# Fitting a minibinder to the helices of TraB

How does a small protein grip a surface that offers so little to hold? The site on TraB, a conjugal transfer protein from Streptomyces, is mostly helical, with many alanines scattered among larger hydrophobic and charged side chains. A binder must cover the nonpolar parts without stranding a charge away from water.

Target sequence: MTEIALTSDQNNYRAVQRKLHIFTQAMDAASSELSVVVRRMYQHAKTVSATADQLGDADGDEKYVDLTNLVAQALTEAAVATARTRNAAMEAAEASKAARESHRNKYAALDDVRTTRTTKTPKPGFWAY

Starting binder, 73 residues: MKNLEKFLEAFEEVNRFVKRAGEKYEELEKLMKDNPDGGKPFDPLKPIYKQILEDFHLVNAVMFRTDEEAIDE

Backbone model:
């Protein structure tokens, strides 16, 4: 058997590095996808509001104008909330990335085992940057 | 993690506002259905409502994915 057993500290180091990397990537992806939704929600709100204006200009029933404006308002509020969520995802990604770098700077020696000698392998997290 | 809680809290707020928009649109659609000639001004909104539902689905898909990845933290 050529299995090399990692120490408990080395396993813990790598597990933390991996979790912070995955979390950073997930929050970055969430932020990107939410940015698209924010833009589209604002565009929807603008179009709905313009429709309400057209109804009002055409002497349309005021109930239709009022309901159409309420839809526009709810979409604007949803866009604002989505933008807050996008910003929170960005902040979480930045914090997790910083935590990962700090964790590496403090504990990287735990990853230094006999099997890492003499090669200029990429640092932990190389592909995450 | 405080940043994760902030994210999930903000996401629930998105759900509430998107649901409210859908409810108001359904009220408008019902009212327009009782007035056949009044439904014409509503025609520009029909494709937008479908797009709003697709955007809502995307938001929920993001939530399910990040909830599974982040809660194990």

All structures and binding effects described here come from computer predictions, and none was measured. Each trial alters the baseline, the best design so far, and every substitution is in the binder.

## Trial 1: Glu13Lys

The starting binder has no reliable placement on TraB, so Glu13, in its first helix, has no known partner. What does reversing its charge do?

Result: The design ranks about the same and is set aside. Its placement remains uncertain, leaving no contacts to interpret.

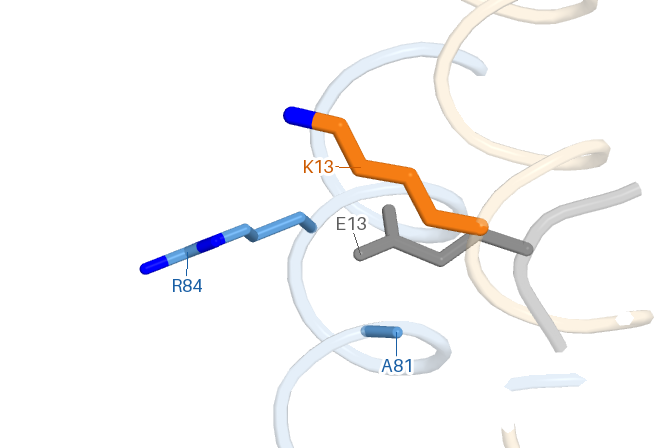
Glu13Lys near target Ala81 and Arg84, with the old side chain gray, the new one orange and target residues blue. In every panel, a dashed line is a polar contact in that particular model; some don't hold up in repeat predictions, and the text doesn't count them.

## Trial 2: Glu13Gln/Asp37Lys/Ile52Val/Glu69Ala

Asp37 lies in the binder's central loop, and Ile52 and Glu69 in its second helix. Like Glu13, they have no established contacts. What happens when these acids go and the isoleucine shrinks?

Result: The design ranks far better and becomes the baseline. Val52 nestles against target Met41, His44 and Leu75. Gln13 grazes target Ala81, Ala69 grazes target Ile22 and Ala26, and Lys37 has no consistent partner. Removing acids near nonpolar surface may help, as may valine's fit, but their contributions cannot be separated.

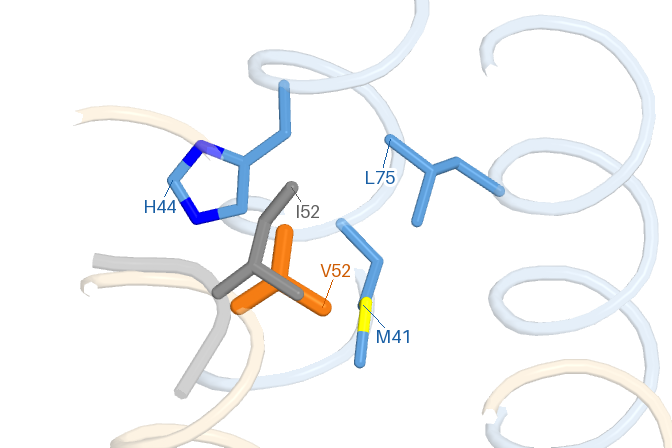
Ile52Val with target Met41, His44 and Leu75.

## Trial 3: Val14Ala

In the first helix, Val14 rests on target Ala81 and Thr82. How does a smaller side chain fare?

Result: The design is predicted to bind far more weakly. Ala14 keeps target Ala81 but no longer reaches Thr82. Against such short target side chains, the binder probably has to supply the bulk.

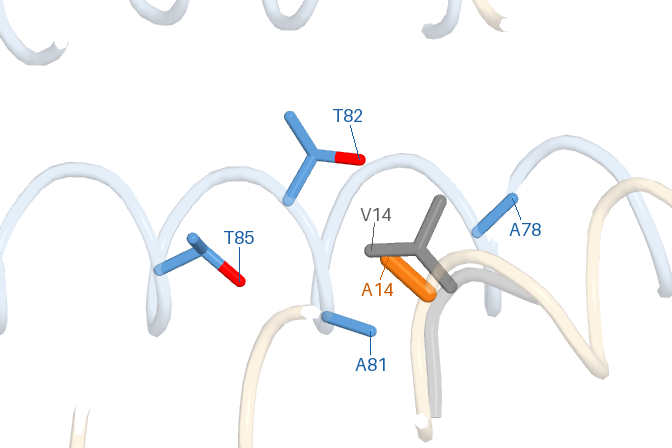
Val14Ala with target Ala78, Ala81, Thr82 and Thr85.

## Trial 4: Lys24Leu/Tyr25Leu/Phe42Gly/Leu45Glu

Lys24 lies against target Leu70, and Tyr25 brushes target Val71. The loop's Phe42 covers target Leu55, Tyr64, Val65 and Thr68, while Leu45 meets target Val48, Thr51 and Thr68. What comes of redistributing the hydrophobic side chains?

Result: The predicted effect is strongly negative, and the binder loses its defined position. Removing the ring and putting an acid against a largely nonpolar patch are plausible causes, though neither is tested alone.

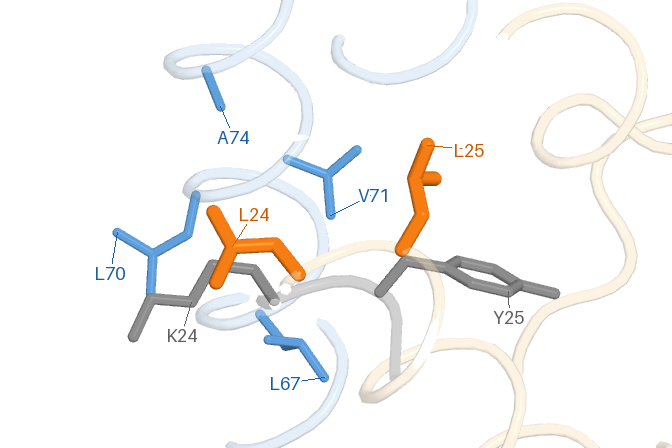
Lys24Leu/Tyr25Leu with target Leu67, Leu70, Val71 and Ala74.

## Trial 5: Ala21Phe/Glu27Leu/Leu45Lys/Asp55Asn

Ala21 touches target Leu75, Glu27 touches target Leu67, and Leu45 sits on the patch around target Val48. Asp55 forms a salt bridge with target Arg40 and a hydrogen bond with target His44. How do these changes in size and charge combine?

Result: The design ranks far worse, with no dependable binding geometry. Asparagine cannot form a salt bridge, lysine brings charge to the leucine's patch, and phenylalanine may crowd the alanine's space. Any of these could contribute.

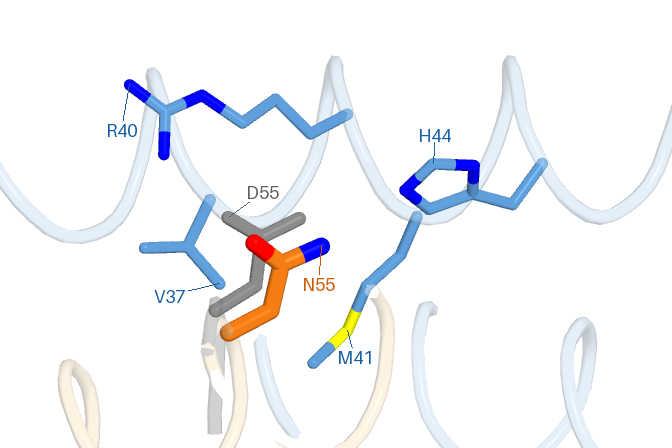
Asp55Asn with target Val37, Arg40, Met41 and His44.

## Trial 6: Asn3Ala/Phe7Leu/Glu27Ile/Gly39Met

Asn3 contacts target Glu91 and Ala92, and Phe7 spans target Met27, Thr85, Ala88 and Ala89. Glu27 meets target Leu67, while the loop's Gly39 skims target Tyr64. What do aliphatic side chains do here?

Result: They are expected to reduce affinity sharply. Ala3 and Ile27 keep their partners and Met39 leans on target Tyr64, but Leu7 misses target Met27. The binder's loop also loses a backbone hydrogen bond between Asn35 and target Tyr64. The shorter reach at position 7 and the loss of a flexible glycine may both matter.

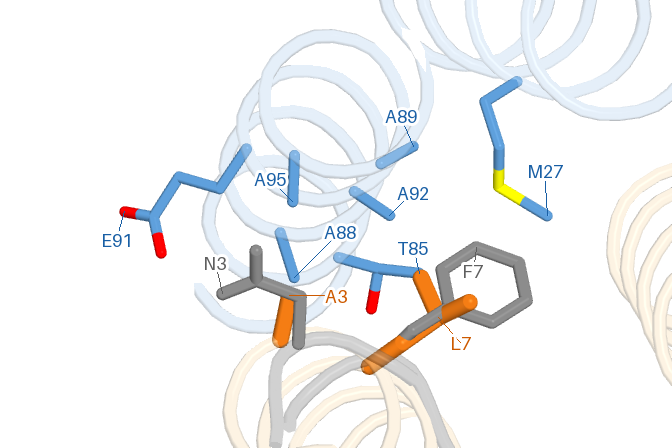
Asn3Ala/Phe7Leu with target Met27, Thr85, Ala88, Ala89, Glu91 and Ala92.

## Trial 7: Leu4Arg/Asp55Ala/Leu58Phe/Asp72Ala

Leu4 lightly touches target Phe23 and Met27, and Leu58 rests on target Val37. Asp55 pairs with target Arg40, while Asp72 contacts target Lys19, with a backbone hydrogen bond. What follows when both acids and both leucines are replaced?

Result: The set is predicted to destabilize the complex severely, and no clear placement survives. Removing acids beside positively charged target residues may be costly, although the leucine substitutions could also be responsible.

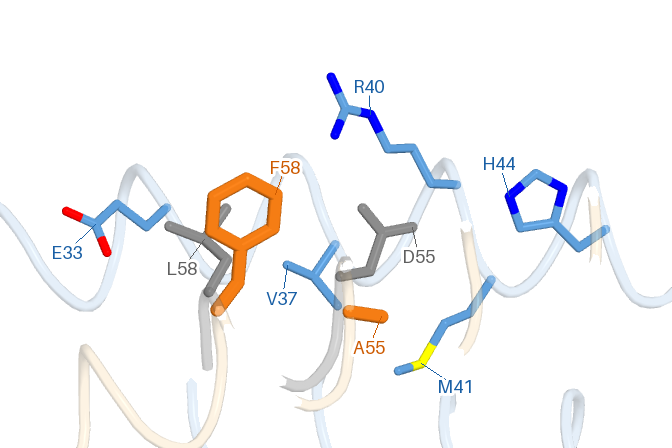
Asp55Ala/Leu58Phe with target Glu33, Val37, Arg40, Met41 and His44.

## Trial 8: Phe17Asn

Phe17, in the first helix, lies across target Glu77 and Ala78. How does a small polar amide compare with the ring?

Result: This variant ranks far worse. Asn17 touches the same residues, while binder Val52 loses target Met41 and the loop's hydrogen bond to target Tyr64 disappears. The local contacts do not explain a drop this large.

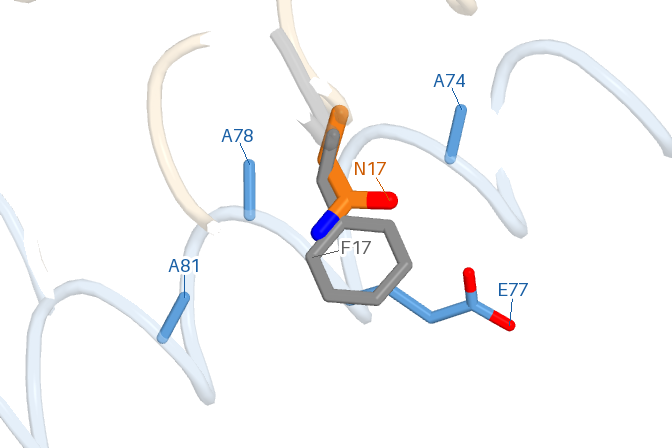
Phe17Asn with target Ala74, Glu77, Ala78 and Ala81.

## Trial 9: Phe17Asn/Arg20Lys/Lys24Ile/Asp55Glu

Phe17 contacts target Glu77 and Ala78, and Arg20 touches target Ala74 and forms a salt bridge with Glu77. Lys24 meets target Leu70, and Asp55 engages target Arg40 and His44. How does Phe17Asn fare in this company?

Result: Predicted binding is much weaker than the baseline's. Asn17 and Lys20 keep their partners, and Ile24 adds target Leu67 and Val71. Glu55 holds the salt bridge but loses the hydrogen bond to target His44, perhaps because it is longer. Phe17Asn alone could account for the decline.

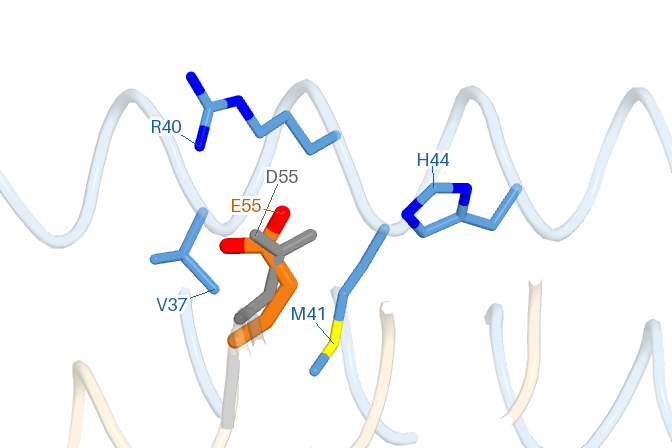
Asp55Glu with target Val37, Arg40, Met41 and His44.

## Trial 10: Leu58Lys

Leu58, in the second helix, sits against target Val37. What does a long, positively charged side chain do there?

Result: The substitution is expected to reduce affinity greatly. Lys58 gives up target Val37 and brings its charge close to target Arg40. Lost hydrophobic packing and repulsion between like charges are the likely reasons.

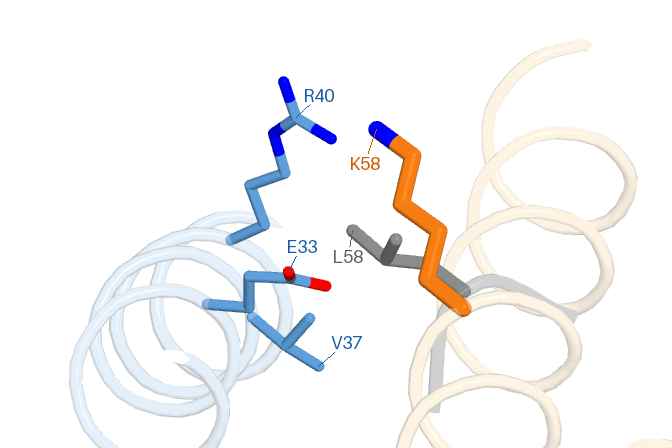
Leu58Lys with target Glu33, Val37 and Arg40.

## Trial 11: Asn3Ala/Phe7Leu/Phe17Asn/Met32Leu

Asn3 meets target Glu91 and Ala92, Phe7 reaches from target Met27 to Ala89, and Phe17 covers target Glu77 and Ala78. Met32 only brushes target Tyr64. What is the effect of changing them all along the first helix?

Result: The design ranks far worse. Ala3, Leu7 and Asn17 retain their partners, while Leu32 has no lasting contact. These modest shifts explain little, but Phe17Asn has already proved costly on this baseline.

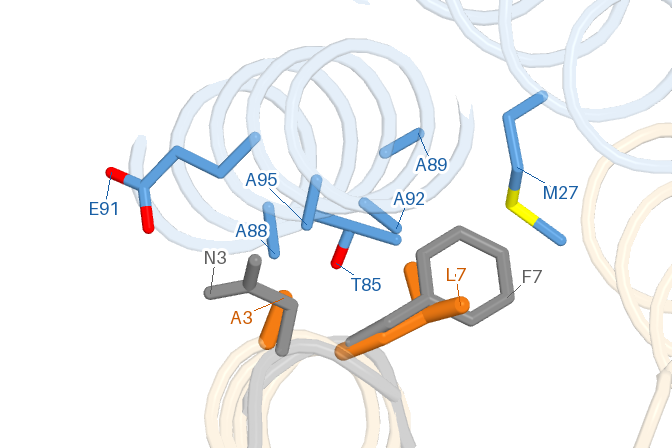
Asn3Ala/Phe7Leu with target Met27, Thr85, Ala88, Ala89, Glu91 and Ala92.

## Trial 12: Thr66Val

Thr66, in the second helix, touches target Met27. What happens when its hydroxyl becomes a methyl group?

Result: The design is predicted to bind more tightly and becomes the baseline. Val66 still touches target Met27, though binder Phe7 loses target Ala88. Valine has nearly the shape of threonine, so the gain probably comes from a better nonpolar match to methionine.

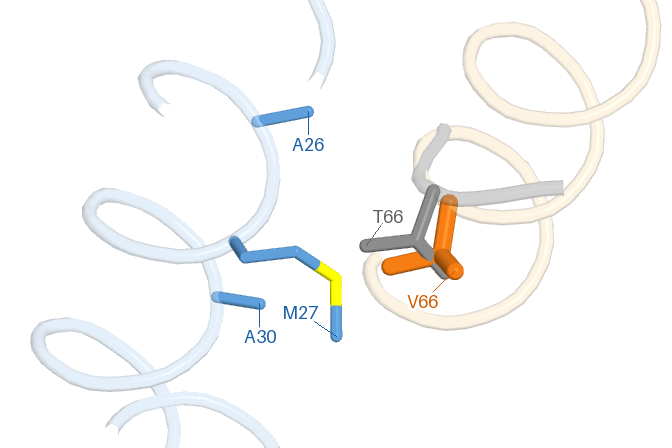
Thr66Val with target Ala26, Met27 and Ala30.

## Trial 13: Phe17Asn/Gln51Lys/Val62Ile/Glu73Leu

Phe17 lies on target Glu77 and Ala78, Gln51 on target His44, and Val62 on target Ala30, Glu33 and Leu34. The terminal Glu73 grazes target Lys19 and Phe23. How does this combination fare?

Result: The predicted effect is positive, and all these substitutions enter the baseline. Leu73 settles against target Lys19, Leu20 and Phe23, while Asn17, Lys51 and Ile62 keep their partners. Fuller hydrophobic packing at positions 62 and 73 may explain the gain, but no substitution is isolated. Asn17 may be tolerated here without being helpful.

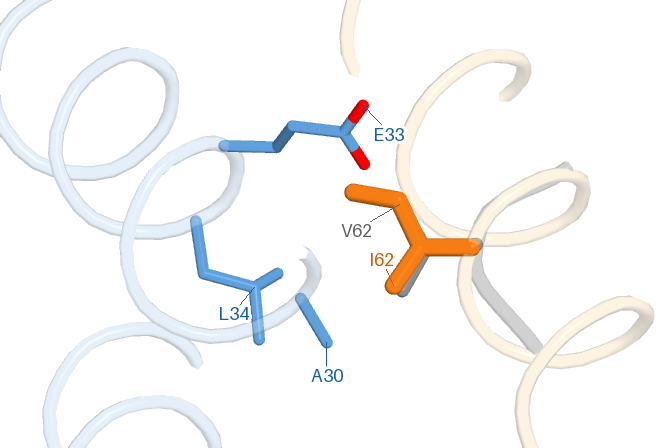
Val62Ile with target Ala30, Glu33 and Leu34.

## Trial 14: Phe7Leu/Val14Ala/Val59Leu/Ile62Val

Phe7 contacts target Met27, Thr85, Ala88 and Ala89, and Val14 meets target Ala81 and Thr82. Val59 rests on target Leu34 and Val37, and Ile62 on target Ala30, Glu33 and Leu34. What does resizing these hydrophobic residues do?

Result: The set is predicted to destabilize the complex greatly. Leu7 loses target Met27 and Thr85, and Ala14 loses target Thr82. Leu59 only skims target Leu34 and Thr82, while Val62 keeps its partners. Looser packing along both helices is a plausible cause.

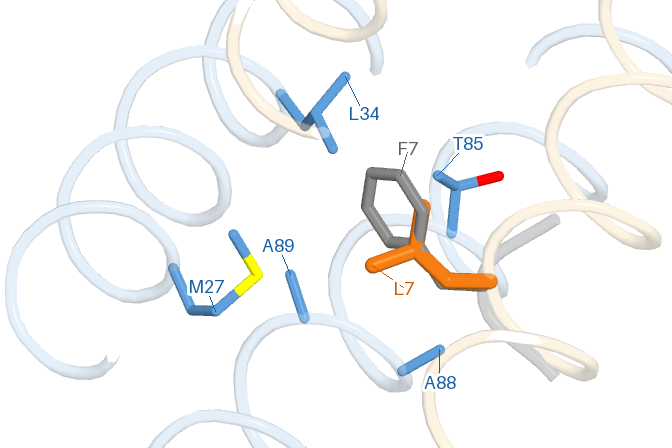
Phe7Leu with target Met27, Leu34, Thr85, Ala88 and Ala89.

## Trial 15: Phe7Leu

Phe7 links target Met27 with target Thr85, Ala88 and Ala89. What does leucine do as the only substitution?

Result: The design ranks worse. Leu7 keeps the other partners but loses target Met27. Leucine did reach that methionine in trial 11, so the ring's advantage may be that it fills the space more fully and consistently.

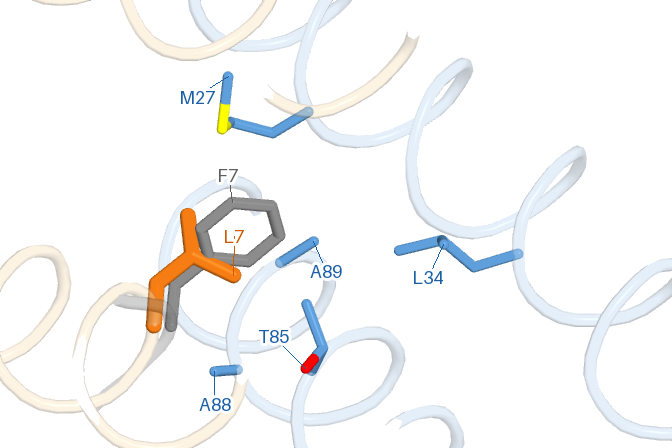
Phe7Leu with target Met27, Leu34, Thr85, Ala88 and Ala89.

## Trial 16: Asn17Tyr/Met32Trp/Val59Trp/Leu73Trp

Asn17 touches target Glu77 and Ala78, and Met32 touches target Tyr64. Val59 meets target Leu34 and Val37, and Leu73 meets target Lys19, Leu20 and Phe23. How do large aromatic side chains compare?

Result: Predicted binding is far weaker. Tyr17 adds target Ala81, and Trp32 and Trp59 keep their partners, but Trp73 loses target Phe23. Binder Phe7 loses target Met27, and backbone hydrogen bonds from binder Ala10 and Phe11 to target Thr85 vanish. The added bulk may push the first helix out of position.

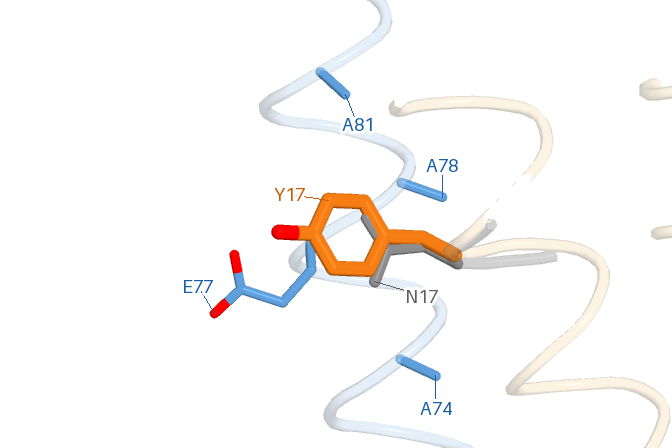
Asn17Tyr with target Ala74, Glu77, Ala78 and Ala81.

## What TraB wants from a binder

The best design comes from trial 13 and also carries the substitutions of trials 2 and 12. It ranks far better than the start, with a confidently predicted interface.

Final binder: MKNLEKFLEAFEQVNRNVKRAGEKYEELEKLMKDNPKGGKPFDPLKPIYKKVLEDFHLVNAIMFRVDEAAIDL

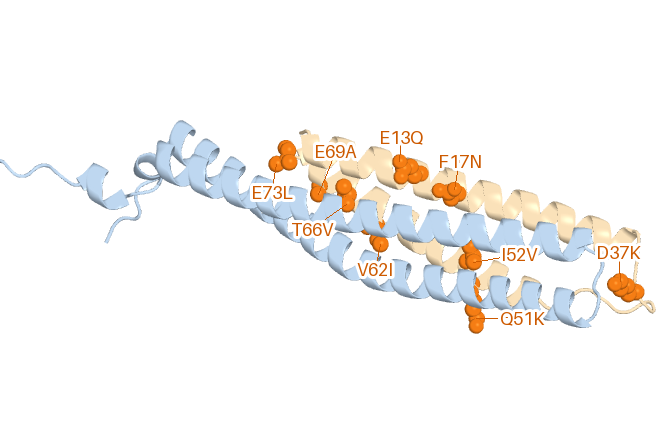
The final complex, with the target pale blue, the binder pale orange and side chains that differ from the start as orange spheres.

The predictions favor two helices with closely fitted hydrophobic side chains. Single substitutions give the clearest evidence: the binder does better with phenylalanine at position 7 over target Met27 and Ala89, valine at 14 against target Ala81 and Thr82, leucine at 58 on target Val37, and valine at 66 beside target Met27. Binder Leu45, Val52, Val59, Ile62 and Leu73 extend this surface, though they were tested only in groups.

Charged binder residues find opposite charges: Asp55 with target Arg40, Arg20 with target Glu77, and Arg65 with target Glu33. Binder position 17 depends on context, since asparagine is costly alone yet present in the best design.

The predictions argue against shrinking binder residues 7 and 14 or placing a positive charge near target Arg40. Less directly, they discourage charging position 45, replacing Asp55, or adding several large rings at once.